Designing a minibinder against SmrA

A tyrosine on a helix, lying beside the accessible edge of a beta strand, marked this site on the DNA endonuclease SmrA from Shewanella. The target sequence may represent a single domain of the protein. All structures and binding effects described here were computed, and only experiments could confirm them.

Target sequence: MVGVKPLTGSEQVRPAHNSEISASQLARNKAAQLADVLLLLTTDINLINAVEPEEVISVCRDGVQAPVFKQLSAGKYEFLSELDLHALKIRQAREALYHYIEDRYEKGERCVLIIHGKGFKSKPINALIKSFVVNWLTHLDKVLAFHSAKREHGGTGALYVMLSKSENKRTESREQNHKGSGFR

Starting binder, 65 residues: DVEEVMRLEDPENDKSLVVYRRRDEGGEVSYLLQFRKRRRGRLVFSFLEEASLDEEEARRLLASR

Folding the sequences together gives this model.
């Protein structure tokens, strides 16, 4: 059942009201939240530090334990999904990355693979998508660390990305004092 | 502006398609199709851009990919 959309120049005619939030209203709320987050992720090439196509990327936020980052860097964490951005325009890659990270976080994934390509011939700079992806990942609060992948997973054209633990998984872990994982 | 406008599922083949509509600086509308499918034990997300799209074409693209 779909409610009325008061914020557009046209309306969906669905005769029914109930106590539930309509699917239309939920979609509008999510779109507004997305727009706010995307404003924080720049698409202005002058506001980022460009990287090189073959540059090894190694970024770790404060609070991540050194052994955990070492295992991520070595490709020791399993990942259940991957995102291929290499064929996208920058603004599309930005949204795709944000949605993917949010969705995988909600699903409880702790490590994902982001394929961005090396960009040897991209314009106006080499490694265009790679440079933006590196910048965007530093601005996503759910991203704790990332490192260039091993050759078998794309090498310097891809990143292992470590995500923070979702609230559901944190509740499950609360009762244990002896953690083998550095994900908190 | 980017917003989700369509979501198609094919659970028998473990694949799906989400379609986002976007408008660029010049007001041109385009569609970004996000495919999800399982390959060798992993979920793989990939993309296709179209200048125009209706539901019939979206279903055909999901069936073929």
């Amino acid at each position: 059942m779909v409610g009325v959309k008061p914020l557009t120049g046209s309306e969906q005619v669905r005769p029914a009201h109930n106590s539930e939030i309509s699917a239309s209203q939920l979609a509008r709320n999510k779109a507004a939240q997305l727009a706010d987050v995307l404003l924080l992720l720049t698409t202005d090439i002058n506001l980022i530090n460009a990287v090189e196509p073959e540059e090894v990327i190694s970024v770790c936020r404060d609070g991540v334990q050194a052994p955990v980052f070492k295992q991520l860097s070595a490709g020791k964490y399993e990942f259940l999904s991957e995102l291929d951005l290499h064929a996208l325009k920058i603004r599309q890659a930005r949204e795709a990355l944000y949605h993917y990270i949010e969705d995988r976080y909600e699903k409880g994934e702790r490590c994902v693979l982001i394929i961005h390509g090396k960009g040897f011939k991209s314009k106006p700079i080499n490694a265009l998508i790679k440079s933006f992806v590196v910048n965007w990942l530093t601005h996503l609060d759910k991203v704790l660390a990332f490192h260039s992948a091993k050759r078998e997973h794309g090498g310097t054209g891809a990143l292992y990305v470590m995500l923070s633990k979702s609230e559901n998984k944190r509740t499950e872990s609360r009762e244990q004092n002896h953690k083998g994982s550095g994900f908190r | 502006d980017v917003e989700e406008v369509m979501r198609l599922e094919d659970p028998e083949n473990d694949k799906s398609l989400v379609v986002y509509r976007r408008r660029d600086e010049g007001g041109e509308v385009s569609y970004l199709l996000q495919f999800r499918k399982r390959r060798r034990g992993r979920l793989v997300f990939s993309f296709l851009e179209e200048a125009s799209l209706d539901e019939e074409e979206a279903r055909r693209l999901l069936a073929s990919r």

In the starting model, the binder's fourth strand paired with that target strand. Binder Leu43 made backbone hydrogen bonds to target Leu80 and Glu82, and binder Phe45 made them to target Glu82 and Asp84. The Phe45 ring rested against the target's Leu83, Tyr100 and Arg104, while binder Phe47 lay on target Leu83, Leu88 and Ala96. Each step mutated the best binder so far, called the parent.

Step 1. Per the model, Arg42 to Tyr probably lowered affinity for the target. In the parent, this fourth-strand arginine lay against Phe79 and Leu80 in a target loop, whereas the variant could not be placed reliably. A rigid ring may have fitted that surface less well than a long, flexible side chain. The parent was kept.

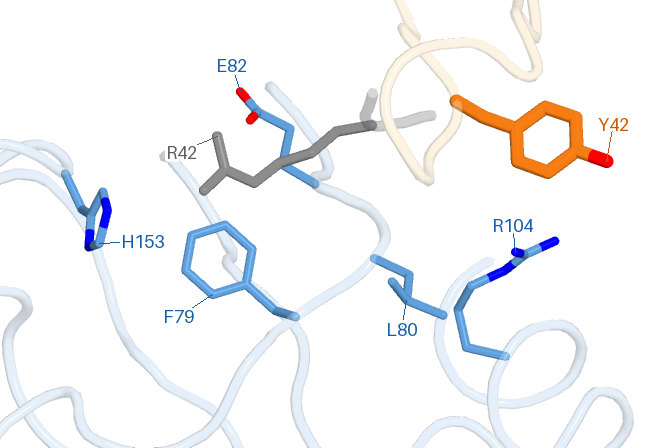
Arg42 to Tyr near target Phe79, Leu80 and Glu82, with the variant laid onto the parent's pose, the old side chain gray, the new one orange and target residues blue. The close-ups each come from a single predicted structure, whose polar contacts are dashed; the text counts only contacts that most of the models share.

Step 2. With Gln34 to Glu swapped in, the design ended up a stronger predicted binder. Neither side chain at this third-strand position held a consistent contact with the target, so the effect may have been indirect. The binder shifted, its Glu49 settled against target Gln92, and its Arg36 formed a salt bridge with target Asp103, although this also put Arg36 near the like charge of target Arg104. The variant became the parent.

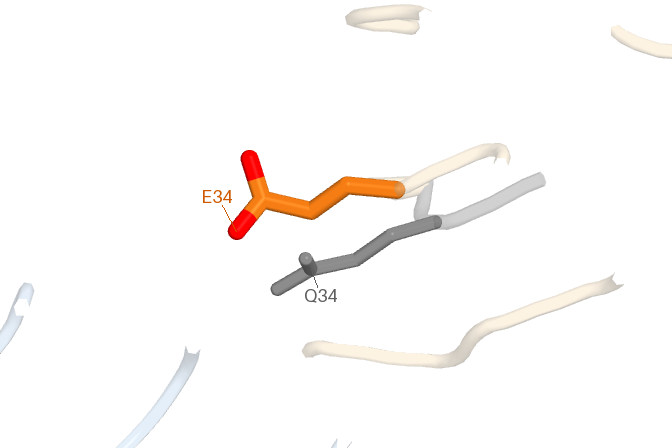
Gln34 to Glu, with no target residue near enough to be drawn.

Step 3. The Val29 to Leu variant's predicted affinity stayed about level with the parent's. This third-strand position made no lasting contact with the target as either residue. The pose moved and brought binder Leu32 against target Gln92, to no evident benefit, and Val29 was retained.

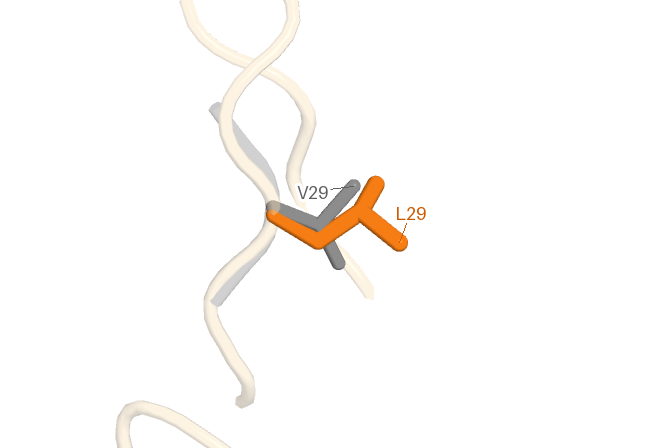
Val29 to Leu, with the old binder laid onto the new pose and no target residue close enough to show.

Step 4. Between the parent and a variant carrying Val2 to Asn and Arg42 to Met, the better predicted binder was the parent, by far. Binder Val2, in a loop, had only grazed target Leu34, while Arg42 had covered target Phe79 and Leu80. The variant yielded no trustworthy pose and was dropped. Methionine is flexible but lacks arginine's charged tip, and together with step 1 this cast suspicion on position 42, though Asn2 could have contributed.

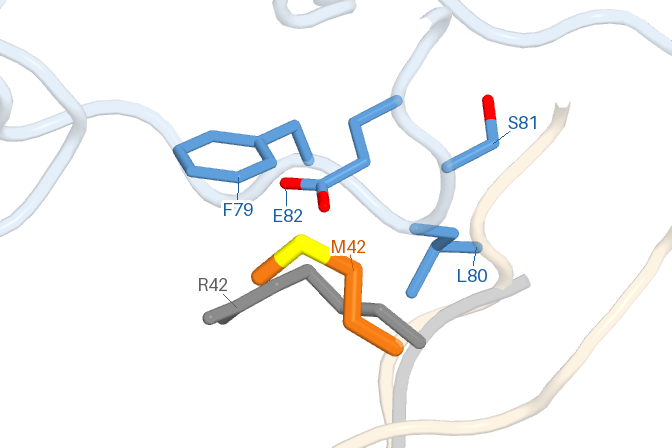
Arg42 to Met beside target Phe79, Leu80, Ser81 and Glu82.

Step 5. According to the model, Leu43 to Thr probably weakened binding. Binder Leu43 had paired its backbone with target Leu80 and Glu82 and leaned on target Ser81, but the variant's placement was uncertain. Threonine generally suits strands and can make the same backbone bonds, so the contacts offered no clear explanation. Leucine stayed.

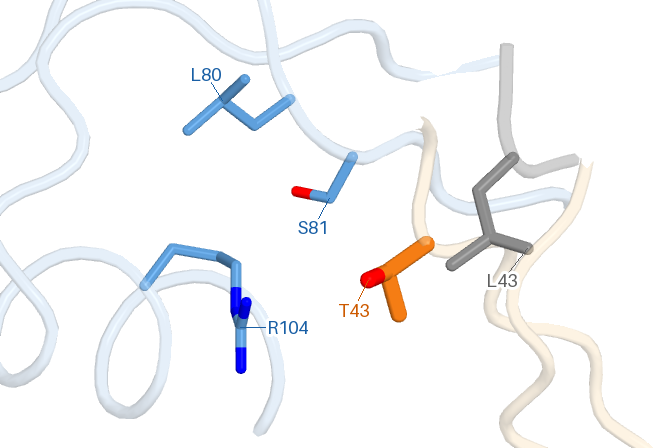
Leu43 to Thr near target Leu80, Ser81 and Arg104.

Step 6. Swapping Arg36 to His left a weaker predicted binder. From the third strand, the arginine had reached Asp103 on the target helix, while histidine kept no regular target contact. Being shorter and mostly uncharged, it probably could not replace that salt bridge, and escaping target Arg104 apparently did not compensate. The parent stood.

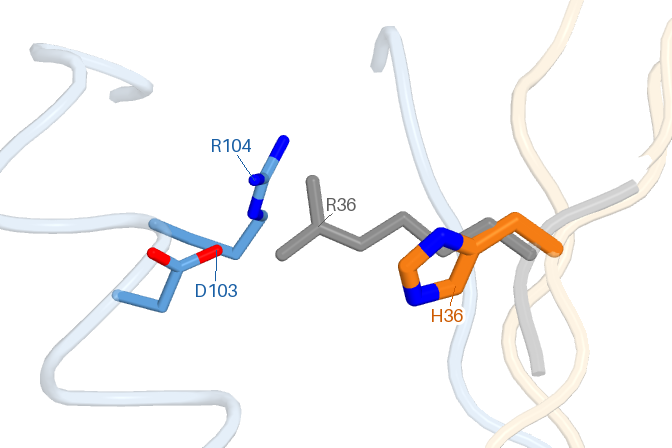
Arg36 to His, shown with target Asp103 and Arg104.

Step 7. With Leu43 to Ser and Glu49 to Leu, computed affinity remained roughly that of the parent. Binder Ser43 preserved the backbone bonds to target Leu80 and Glu82 and the contact with target Ser81. Further along the fourth strand, Leu49 lay on target Gln92 as glutamate had. The pose shifted, and binder Arg36 lost both its salt bridge to target Asp103 and its unfavorable proximity to target Arg104. Gains and losses may have cancelled, and neither mutation was kept.

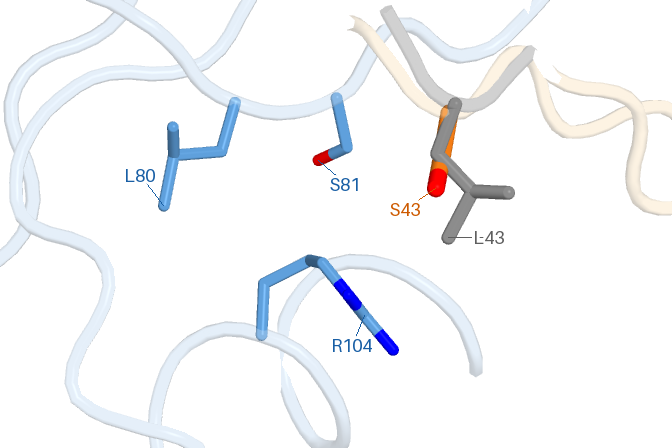
Leu43 to Ser alongside target Leu80, Ser81 and Arg104.

Step 8. Of the parent and a variant with Arg22 to Leu and Leu43 to Arg, the parent was predicted to bind far better. Binder Arg22, on the second strand, had rested on target Glu95 and formed a salt bridge that leucine cannot make. The other mutation put a positive charge into the paired strand, near target Arg104, where repulsion was plausible. With no dependable pose for the variant, the two effects could not be separated, and both mutations were discarded.

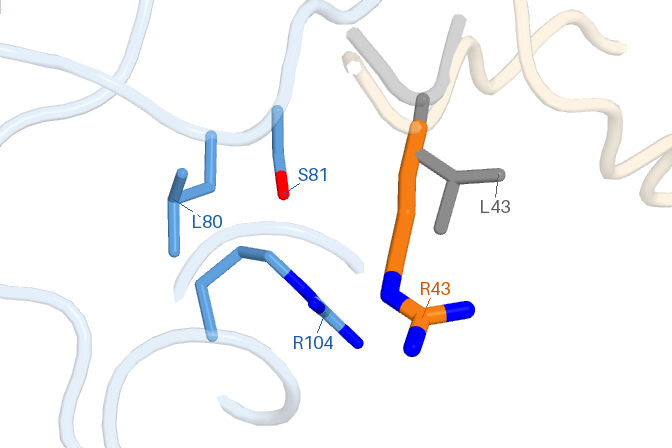
Leu43 to Arg in the vicinity of target Leu80, Ser81 and Arg104.

Step 9. Per the model, Asp1 to Ser probably made little difference to affinity. Neither residue at the binder's amino terminus engaged the target steadily, so removing the charge seemed unimportant. The parent was unchanged.

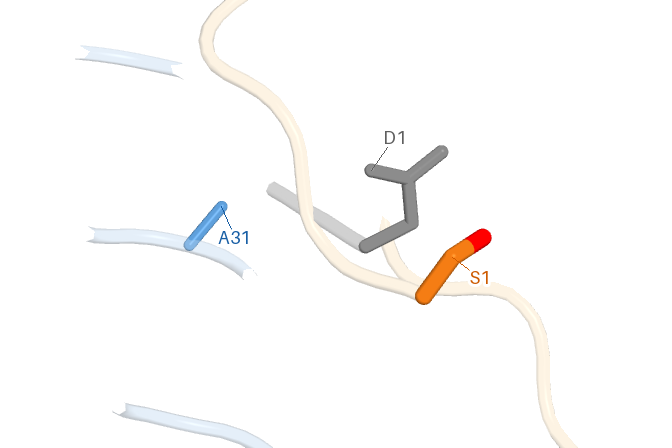
Asp1 to Ser, shown with target Ala31.

Step 10. Once Asp1 to Phe and Phe47 to Met were swapped in, the design was expected to bind more weakly. The new terminal ring reached target Glu95. On the fourth strand, Met47 kept target Leu83 and Ala96 but touched Leu88 in place of His99. As the binder shifted, its Phe45 came against target Glu82 and its Arg36 lost the bridge to target Asp103. A flat ring may have filled this largely hydrophobic patch better than methionine, though neither mutation was tested alone. The variant was set aside.

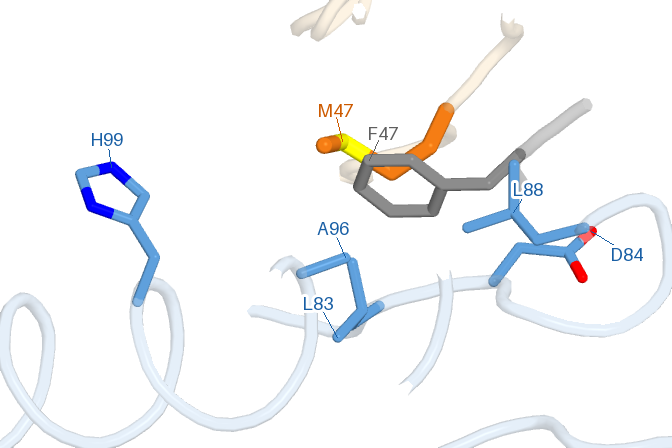
Phe47 to Met among target Leu83, Leu88, Ala96 and His99.

Step 11. For the variant with Val44 to Arg and Glu49 to Phe, predicted affinity rose far above the parent's. Both positions lay on the fourth strand. Arg44 kept valine's contact with target Glu82 and added a salt bridge to target Asp84, matching a positive charge to an acidic stretch. Where glutamate had met only target Gln92, Phe49 spread across target Leu88, Gln92 and Glu95, probably burying more nonpolar surface. Either mutation or both could have driven the gain, and they were carried forward together.

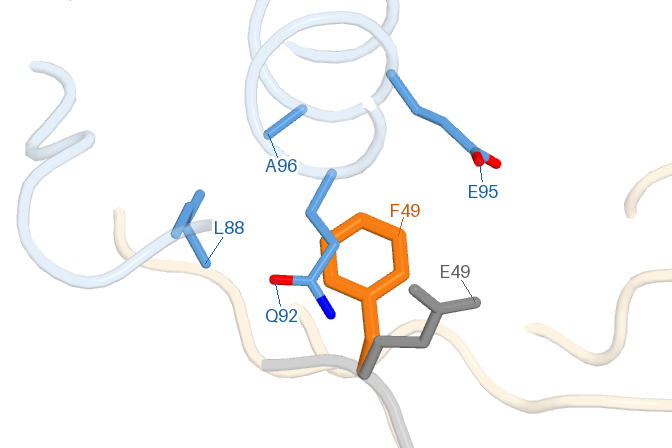
Glu49 to Phe against target Leu88, Gln92, Glu95 and Ala96.

Step 12. Between the parent and the Leu32 to Met variant, the better predicted binder was the variant. From the third strand, leucine had only brushed target Glu95 and His99, whereas methionine packed against both, probably because its unbranched chain reached further. Binder Glu25, in a loop, also gained packing and a salt bridge with target Arg91, while binder Arg22 stopped packing against target Glu95. This variant became the parent.

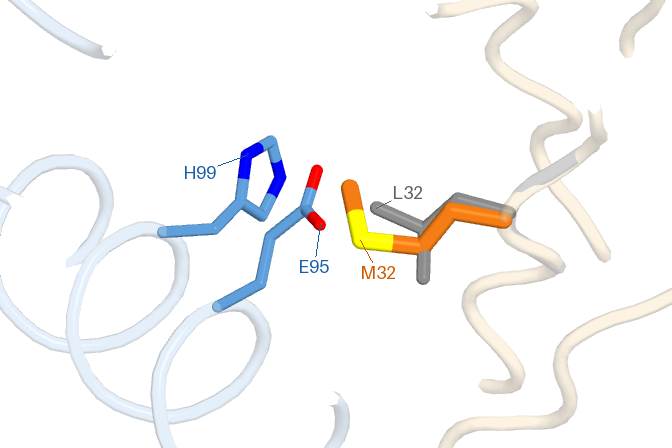
Leu32 to Met next to target Glu95 and His99.

Step 13. In the model, Tyr20 to Phe left affinity essentially unaltered. Either ring at this second-strand position lay against target His99, suggesting that the hydroxyl added little. Tyrosine was retained.

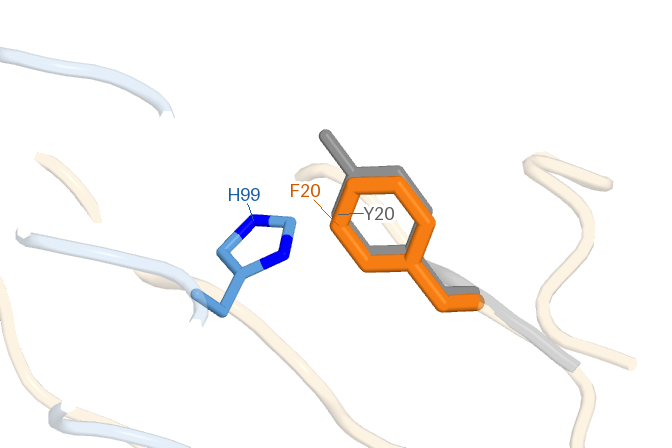
Tyr20 to Phe beside target His99.

Step 14. With Tyr20 to Phe and Glu50 to Val swapped in, the design was predicted to bind much like the parent. Binder Phe20 again met target His99. On the fourth strand, Glu50 had held no stable target contact, and valine merely skimmed target Lys5 and Leu7. The pose moved and binder Arg22 packed on target Glu95 again, but neither mutation was adopted.

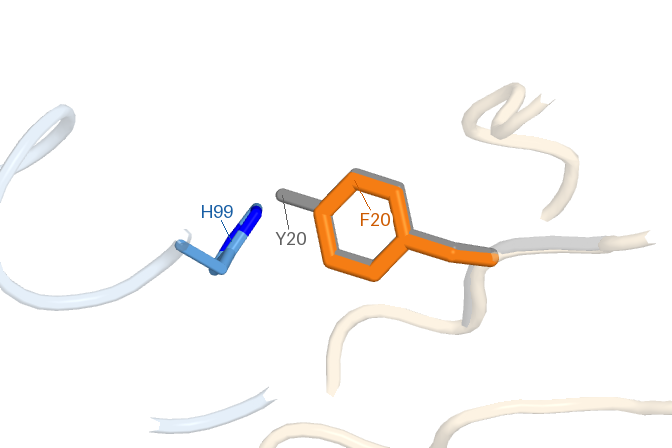
Tyr20 to Phe by target His99, with the old binder laid onto the new pose.

Step 15. The predicted affinity of a variant with Asp1 to Ser and Leu43 to Thr stayed close to the parent's. Binder residue 1 grazed target Ala31 before and after. Thr43 kept the backbone bonds to target Leu80 and Glu82 but lost the contact with target Ser81. Binder Arg22 regained its packing on target Glu95, and binder Glu25 lost its packing on target Arg91. Threonine had been costly in step 5, so perhaps the interface, since enlarged, tolerated it better. The parent was kept.

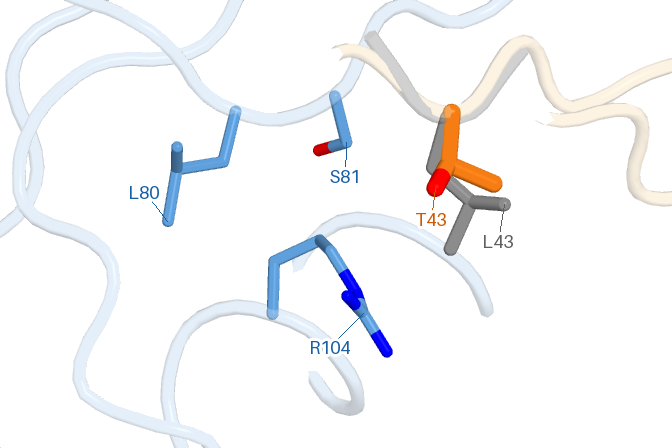
Leu43 to Thr, shown with target Leu80, Ser81 and Arg104.

The best design overall came from step 12 and carried Leu32 to Met, Gln34 to Glu, Val44 to Arg and Glu49 to Phe. It was predicted to bind far better than the starting design, with a confidently modelled interface.

Final binder: DVEEVMRLEDPENDKSLVVYRRRDEGGEVSYMLEFRKRRRGRLRFSFLFEASLDEEEARRLLASR

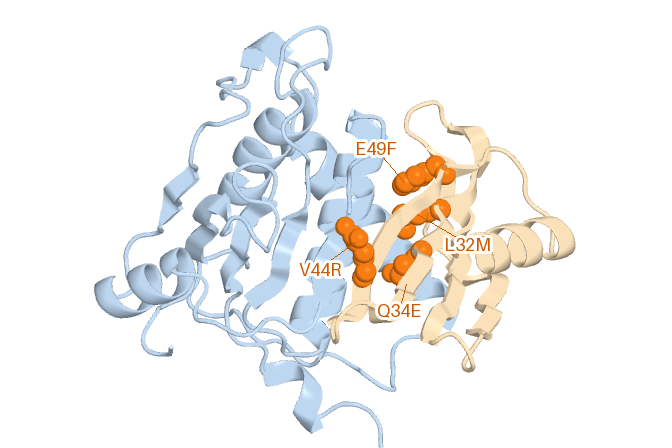
The whole final complex, with the target pale blue, the binder pale orange and side chains that differ from the start as orange spheres.

The predictions favored a binder strand paired with target Leu80, Glu82 and Asp84 through the backbones of binder residues 43 and 45. Aromatic rings lined that strand: Phe45 by target Tyr100, Phe47 on target Leu83, Ala96 and His99, and Phe49 on target Leu88, Gln92 and Glu95. Target His99 also accommodated a ring at binder position 20, a flexible methionine at 32 and, in the final model, a hydrogen bond from binder Glu34.

Around this core, the models favored complementary charges. Binder Arg44 met target Glu82 and Asp84, binder Arg36 met target Asp103, binder Arg22 met target Glu95, and binder Glu25 met target Arg91 and Arg94. Arginine was also the preferred residue at binder position 42, over target Phe79 and Leu80, and leucine was the safest choice at 43.

The predictions argued against replacing binder Arg42 or Arg36. More tentatively, since these mutations came in pairs, they argued against removing Arg22, placing arginine at 43 or giving up the ring at 47. The conservative or peripheral changes Asp1 to Ser, Val29 to Leu and Glu50 to Val offered no predicted gain.